User: The target is a C-type lysozyme inhibitor domain-containing protein from Rhodanobacteraceae.

Target sequence: MKPPRTLLIIPALLLAGCQTPAPGVTAKTFSYRCDDGRSVQASYPDADTAVLTLAGHAHRLHIARSADGARYVGDTWQWWTKGMHDASLAPLKPGETYASAPGVACHAP

Starting minibinder: GKKISISVEDDDGNSLSVELDEDDGELRLKNVEFKSDEKIAYKLYEKLKKKIKKELSDEYEDIAIEYRALPDEEDGDDYFIIDIEARKKKR

Modelled complex:
Amino acid sequence: MKPPRTLLIIPALLLAGCQTPAPGVTAKTFSYRCDDGRSVQASYPDADTAVLTLAGHAHRLHIARSADGARYVGDTWQWWTKGMHDASLAPLKPGETYASAPGVACHAP
Amino acid sequence: GKKISISVEDDDGNSLSVELDEDDGELRLKNVEFKSDEKIAYKLYEKLKKKIKKELSDEYEDIAIEYRALPDEEDGDDYFIIDIEARKKKR
């Protein structure tokens, strides 16, 4: 059993230094299978970005406000994660920044 | 400027504490990064989310509690980001 840990969250003021990934740093890729049978690969190269690969094409999505999890929007897609292993993929209609269409559930082992 | 502290704890004694600052009717904790085991962090985040909604919903609305993970290659620990925002209800 792992020892108990206290997680202290330091206010953002103490983290005011901006750090971008160094050149050559590769973000870890997660492989999701969606309930409609498609495959999605996602990476999160920085705090505000998700890069999705769908059918061999990369889409760059940006963080948007959400009540929980992390919601990314861009191109014609919304990607909404709940933890690291569960997400919803929904299409965006023209002009939308919040998907009105229902999303499909996707899961990464 | 009011400060609100909220703490949660799991069955194994792991804990997560946040301090929220209220300024001009907005309660905020923005882009705080931390490292933890993924399963521990997610369980504590879920407990924190429930506790914030339970304790703050009488006074605050539009509560948003975001959780993002930036995977790291260190021994089982990853970077996690929690964002919290809420707006004080008008009287």

Expert: All structures and binding effects discussed here are predictions, and none has been measured.

User: What does Y45R do in the binder's first helix?

Expert: Y45 hydrogen-bonds to the backbone of target G69. The mutant comes out behind in the prediction, so the starting design remains the incumbent, the best so far. No reliable pose emerges with arginine. Perhaps its flexible, charged side chain cannot replace a hydroxyl held in position by a rigid ring.

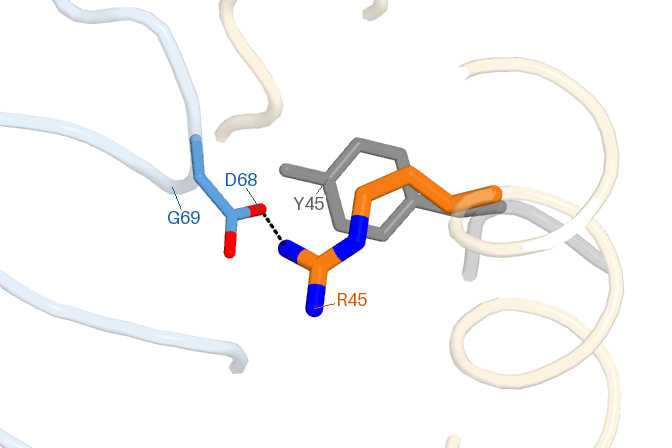
Y45R is shown near target D68 and G69, with the old side chain gray, the new one orange and target residues blue. Throughout, dashed lines are the polar contacts of just the one model drawn; some don't hold up in repeat predictions, and the text doesn't count them.

User: What about Y42F, in the same helix?

Expert: Y42 rests against target K82 and G83. This substitution is predicted to be highly advantageous and joins the incumbent. Phenylalanine keeps the same partners, while binder L70 loses its contact with target A47. The ring seems sufficient for this packing, but the contacts do not explain so large a gain.

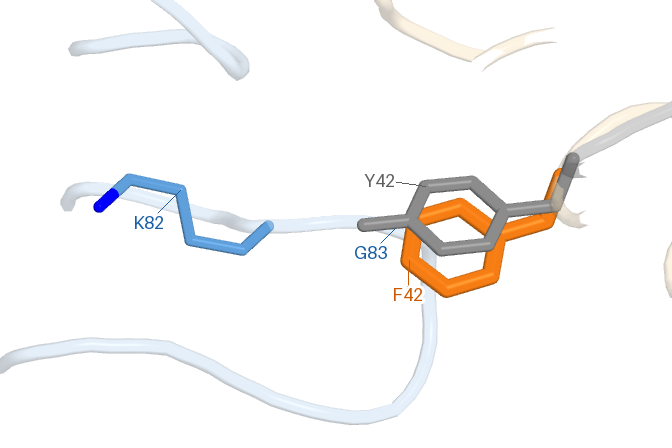
Y42F is shown with target K82 and G83.

User: With F42 in place, how does E73M fare?

Expert: E73, in a binder loop, only grazes target T26 and A27. The mutant comes out behind in the prediction and is dropped. Methionine settles against target K28, and binder F80 meets target M84. However, binder P71 leaves target K28 and F30, and binder R68 leaves target A70, so the new packing may cost more than it supplies.

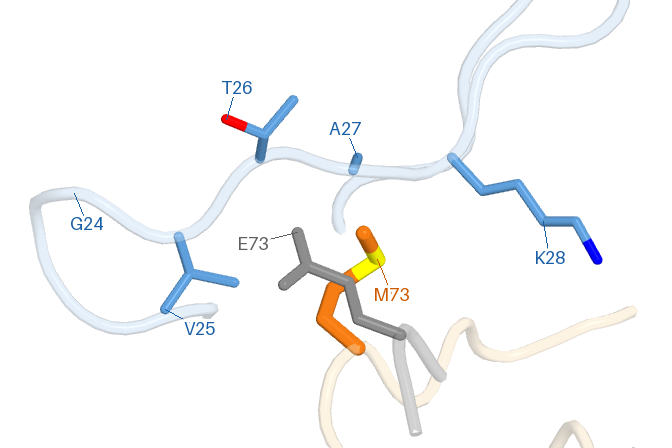
E73M appears beside the target stretch from G24 to K28.

User: And E66Q, on the binder's fourth strand?

Expert: E66 hydrogen-bonds to the backbone of target S66. The substitution is predicted to be tolerated, with no real gain, and the incumbent stands. Glutamine retains that bond and adds one to the serine's side chain, suggesting that a neutral group of similar reach can serve in this setting.

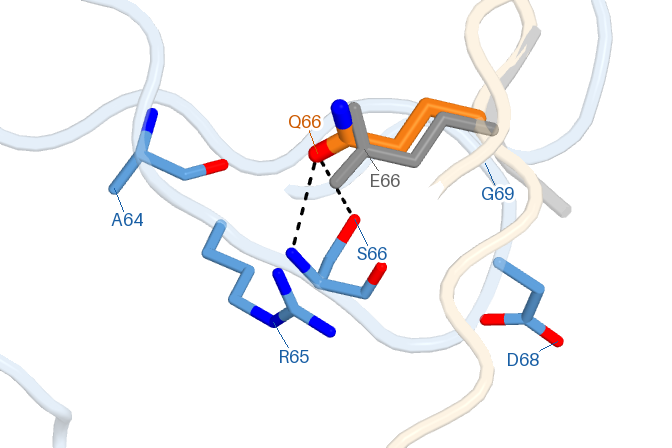
E66Q is shown among target A64, R65, S66, D68 and G69.

User: What happens with F80Y on the fifth strand?

Expert: F80 has no consistent contact with the target. The mutant comes out level in the prediction and is not kept. Tyrosine brushes target M84 in a shifted pose, where binder D78 gains a salt bridge to target K28 and binder P71 loses target F30. These changes may offset each other.

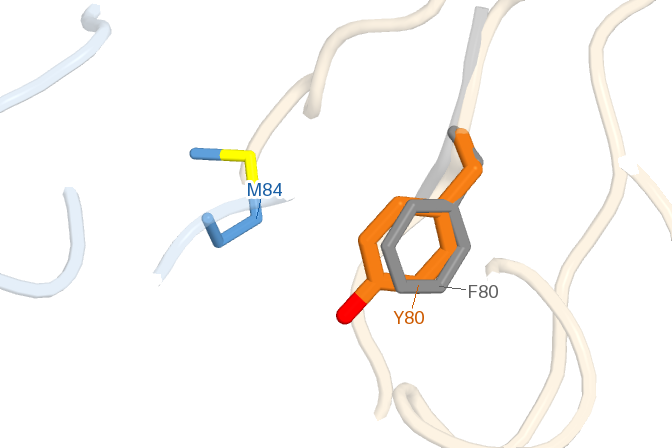
F80Y is shown near target M84, with the old binder overlaid on the new pose.

User: How about A64S+E73M?

Expert: A64, on the fourth strand, lies against target A67, and E73 skims target T26 and A27. The pair comes out ahead in the prediction, and both substitutions enter the incumbent. The pose shifts, with S64 bonding to the backbone of target S66 and M73 lying against target P21 and V25. Binder E66 gains a hydrogen bond to target S66 and binder D78 pairs with target K28, although binder P71 loses target F30. Since E73M alone was unfavorable, the serine probably makes the difference, either itself or in concert with methionine.

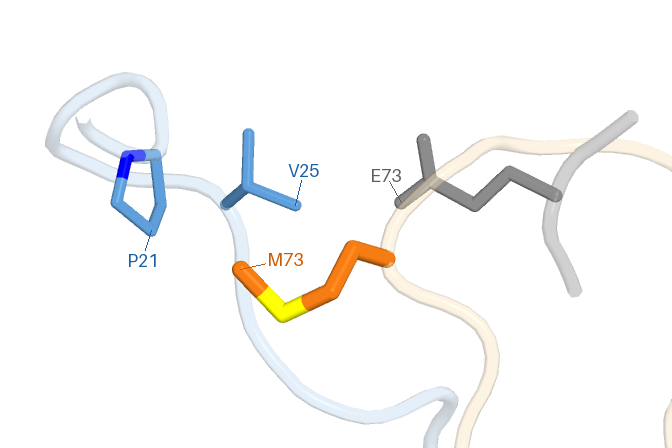
E73M is shown with target P21 and V25, with the old binder overlaid on the new pose.

User: What does F42Q+I65F do to that design?

Expert: F42 sits against target K82 and G83, while I65, on the fourth strand, bonds backbone to backbone with target A67. The combination is predicted to be severely damaging and is discarded. No dependable pose results. Losing the ring at 42 or crowding the strand at 65 could each be responsible.

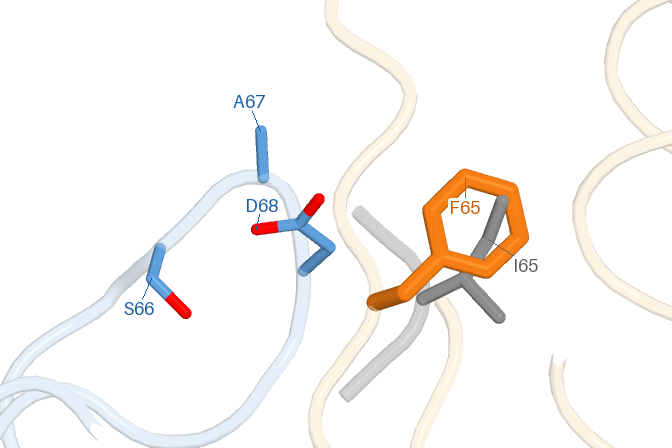
I65F is overlaid on the earlier pose beside target S66, A67 and D68.

User: And I65K+D78Q?

Expert: I65 has its backbone bond to target A67, and loop residue D78 forms the salt bridge with target K28. This mutant falls far behind the incumbent in the prediction. Its placement is uncertain, so its contacts are unknown. Glutamine removes a charge pairing and lysine puts charge at a hydrophobic position, but their effects cannot be separated.

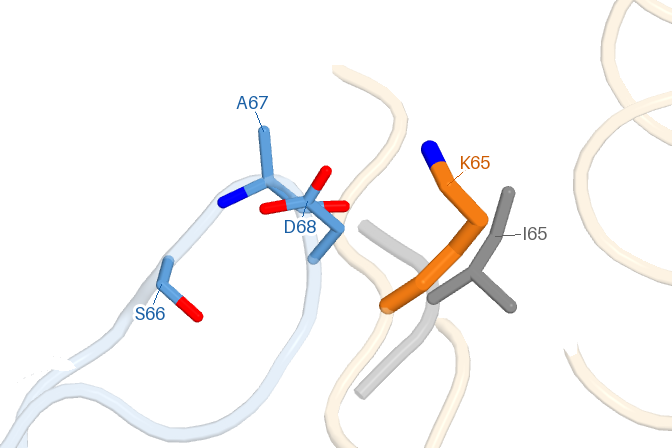
I65K is overlaid on the earlier pose near target S66, A67 and D68.

User: What does E66Q do now that the binder carries S64 and M73?

Expert: E66 now bonds to both the backbone and side chain of target S66. Here the substitution is predicted to be strongly damaging, so glutamate stays. Glutamine only skims target I63, A64, S66, G69 and A70. Binder Y45 and K49 gain contacts with target D68, and binder R68 with target A47, apparently without compensating. The shifted pose may demand a hydrogen-bond geometry that the amide cannot meet, so tolerance in one background need not carry over to another.

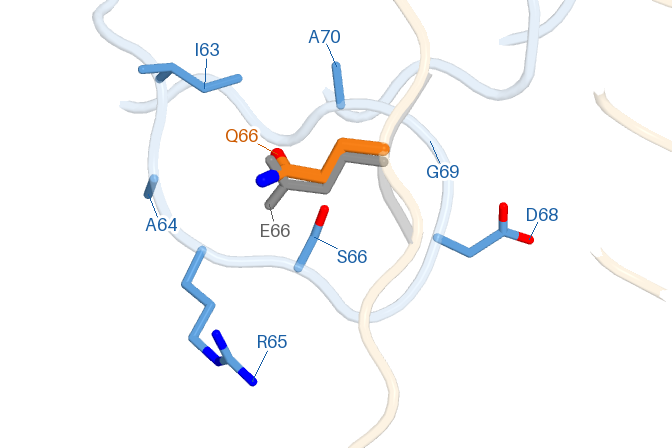
E66Q is shown with target S66 and its neighbors, including I63 and A70.

User: How does L70I fare on the same strand?

Expert: L70 leans on target A47. The substitution is predicted to be tolerated but brings no advantage, and leucine is retained. Isoleucine makes the same contact, so this small nonpolar surface seems to accept either branching pattern.

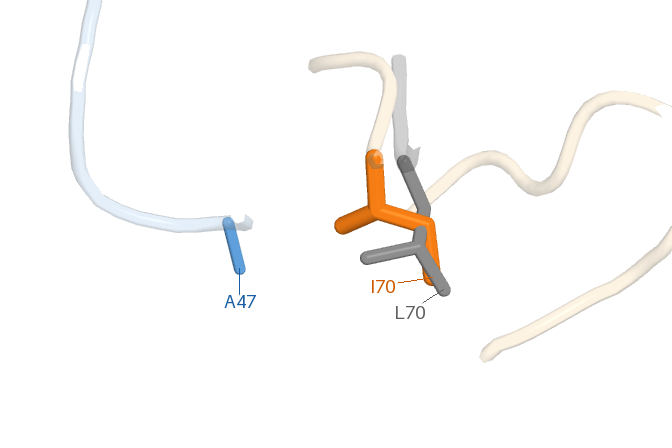
L70I is shown next to target A47.

User: What about S64D+I65L?

Expert: S64 bonds to the backbone of target S66, and I65 to that of target A67. In the prediction the mutant comes out far behind, leaving the incumbent in place. The pose moves, and D64 merely rests on target A67, while L65 makes backbone bonds to target A67 and G69. Binder Y45 switches from target G69 to D68, binder E66 loses a bond to target S66, and binder E85 loses its salt bridge with target R65. The two substitutions may together pull the strand out of its favored alignment.

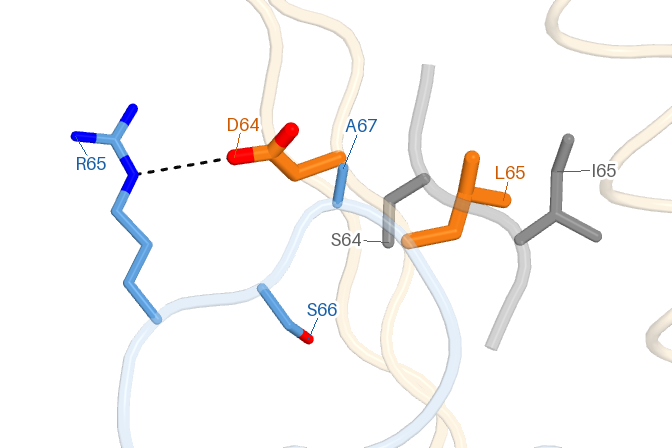
S64D+I65L is shown alongside target R65, S66 and A67.

User: What happens with E38P in the first helix?

Expert: E38 touches target H85 and hydrogen-bonds to it. Proline is predicted to be very damaging and is not adopted. The complex can no longer be modelled with confidence. Proline cannot make that side-chain bond, and it may also distort the helix.

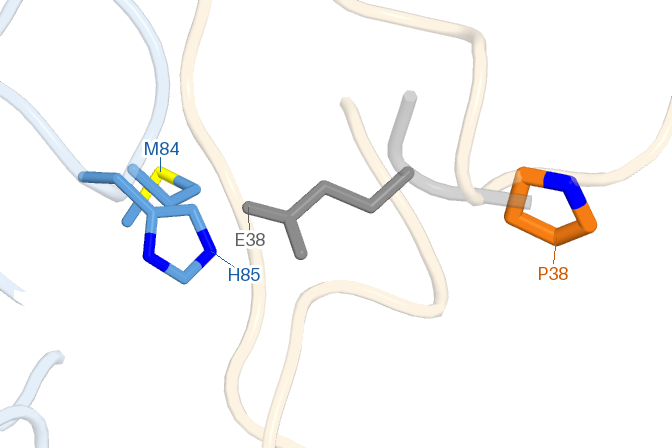
E38P is overlaid on the earlier pose by target M84 and H85.

User: And E66D+L70F?

Expert: E66 bonds to target S66, and L70 contacts target A47. The pair comes out well behind the incumbent in the prediction, with no trustworthy pose. Aspartate keeps the charge but may be too short to reach the serine, while phenylalanine may be too bulky for its site. Either could account for the loss.

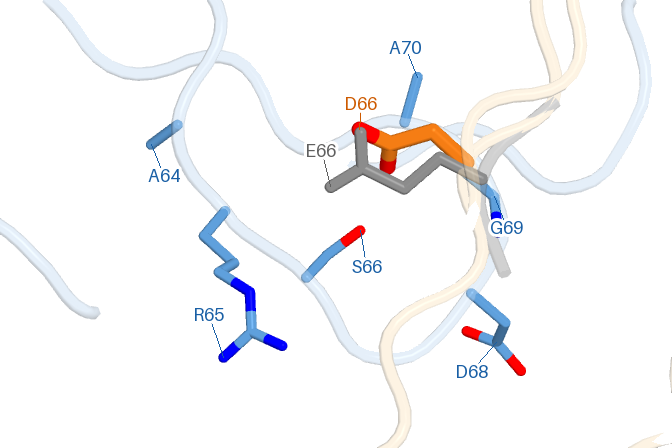
E66D is overlaid on the earlier pose near target S66 and surrounding residues.

User: What does A69G do on the fourth strand?

Expert: A69 nestles against target M84. The substitution is predicted to be advantageous, and this mutant becomes the incumbent. Glycine makes only glancing contact with target Y44 and M84, and the pose shifts. Removing the methyl group may let the strand settle more comfortably, though the contacts alone do not explain the gain.

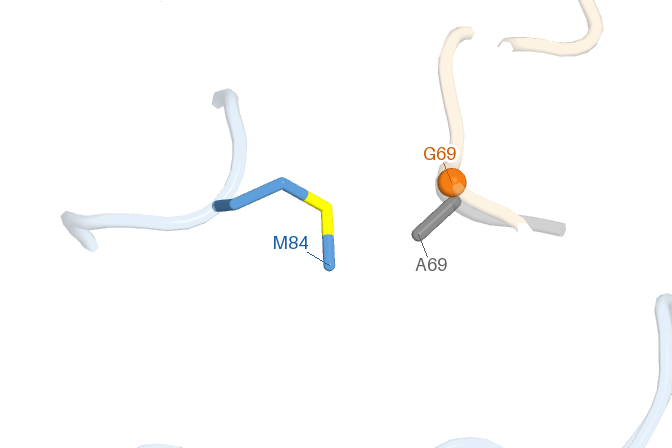
A69G is shown near target M84, with the old binder overlaid on the new pose.

User: How does E33L+E38L compare with that?

Expert: Loop residue E33 has no stable target partner, whereas E38 lies against target M84 and bonds to target H85. The prediction puts the mutant far behind, and it is set aside. No reliable pose is found. Leucine's inability to bond with the histidine is a plausible cause, consistent with E38P, but E33L may contribute.

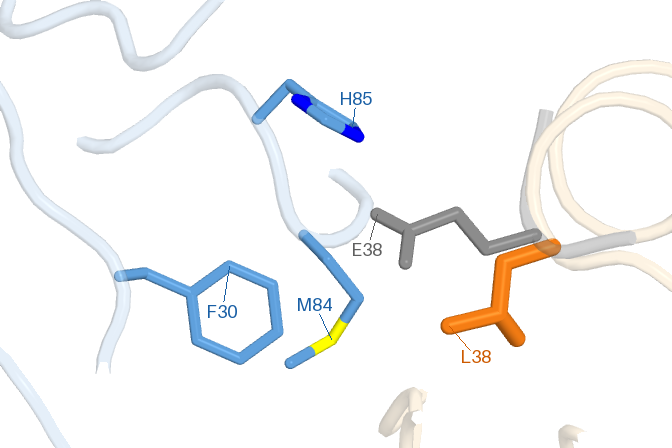
E38L is overlaid on the earlier pose with target F30, M84 and H85.

User: What about S64Y+R68F, both on the fourth strand?

Expert: S64 bonds to the backbone of target S66. R68 bonds to the backbone of target A47, forms a salt bridge with target D48 and lies across target I63 and A70. The pair is predicted to be heavily damaging, and the incumbent holds. The mutant has no well-defined placement. Phenylalanine cannot reproduce arginine's polar contacts, and tyrosine may overfill the serine's site, so neither can be singled out.

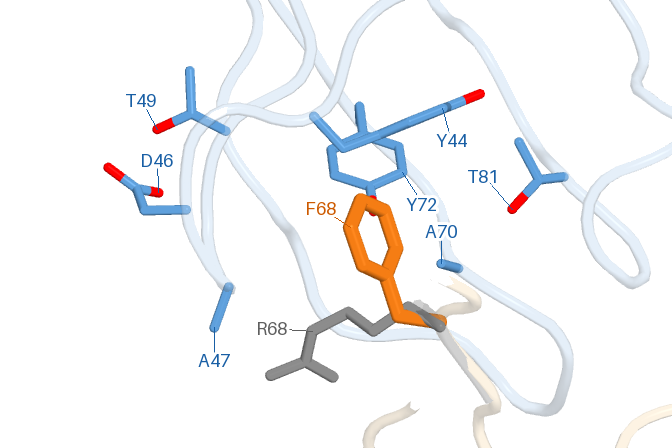
R68F is overlaid on the earlier pose among target residues including D46, A47 and A70.

User: And E33P+F42Y?

Expert: E33 still lacks a lasting target contact, and F42 rests on target K82 and G83. The mutant comes out about even in the prediction and is not carried forward. The pose shifts, but P33 stays uninvolved and Y42 keeps the same partners. Phenylalanine's earlier advantage may therefore depend on the surrounding design, or proline may be masking a cost of tyrosine.

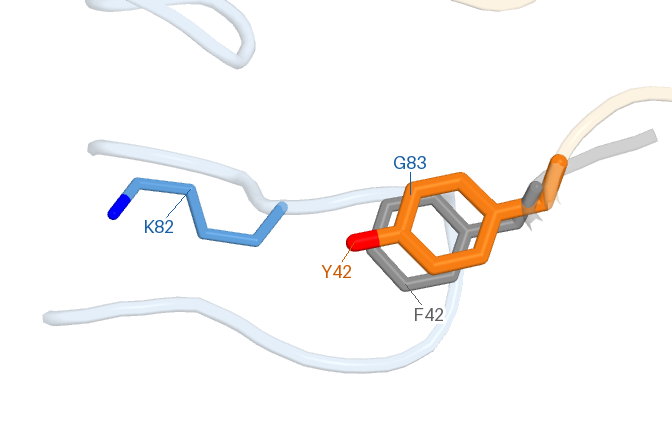
F42Y is shown against target K82 and G83.

User: What does I63W do in the loop before the fourth strand?

Expert: Binder I63 scarcely reaches target A67. Tryptophan is predicted to be tolerated, leaving the incumbent unchanged. It lightly touches target R65 and A67, while binder M73 gains packing against target V25 in an adjusted pose. This position is probably too peripheral for the extra bulk to matter much.

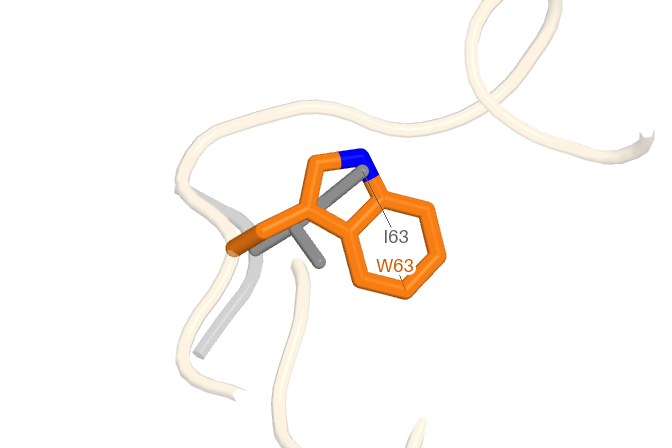
I63W is shown with no target residue close enough to draw.

User: How does E66I fare?

Expert: E66 hydrogen-bonds to the backbone and side chain of target S66. The mutant comes out far behind in the prediction and is rejected. Isoleucine packs against target I63 and A70 instead. Binder M73 gains contact with target V25, but binder L70 loses target A47, and binder E46 approaches the similarly charged target D68. Nonpolar packing appears to be a poor trade for the serine bonds, and charge repulsion may add to the cost.

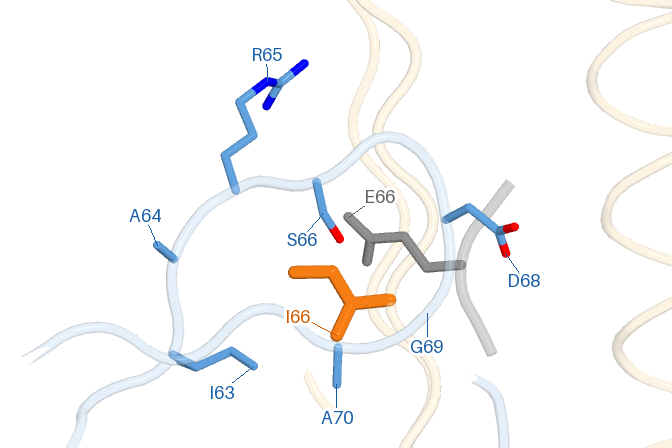
E66I is shown among target residues including I63, S66 and A70.

User: Which design is best overall?

Expert: It carries Y42F+A64S+A69G+E73M and comes out far ahead of the start in the prediction, with a confidently modelled interface.

Final sequence: GKKISISVEDDDGNSLSVELDEDDGELRLKNVEFKSDEKIAFKLYEKLKKKIKKELSDEYEDISIEYRGLPDMEDGDDYFIIDIEARKKKR

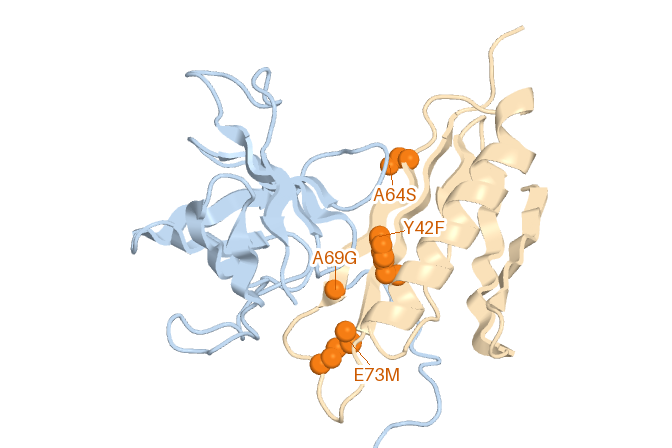
The final complex shows the target in pale blue and the binder in pale orange, with side chains that differ from the start as orange spheres.

User: What does this target want from a binder?

Expert: The predictions favor a binder strand running along the target loop from S66 to G69, held by backbone bonds from binder I65 and Y67. They favor a small hydrogen-bonding serine at 64 and glutamate at 66, both engaging target S66, and arginine at 68 reaching target A47 and D48. Glycine is preferred to alanine at 69, and leucine or isoleucine suits 70.

On the binder's helix, they favor glutamate at 38 for target H85, an aromatic ring at 42 against target K82 and G83, and tyrosine at 45 for target G69. Modelled salt bridges join binder K49, D78 and E85 to target D68, K28 and R65, respectively. Binder M73 is favored only alongside S64 and is not among the final design's main contacts.

The predictions argue against proline at 38, arginine at 45, and replacing E66 once its bonds to the serine are established. Mutants that alter I65, or put a bulky or acidic residue at 64, also fare badly, although that evidence comes only from paired substitutions.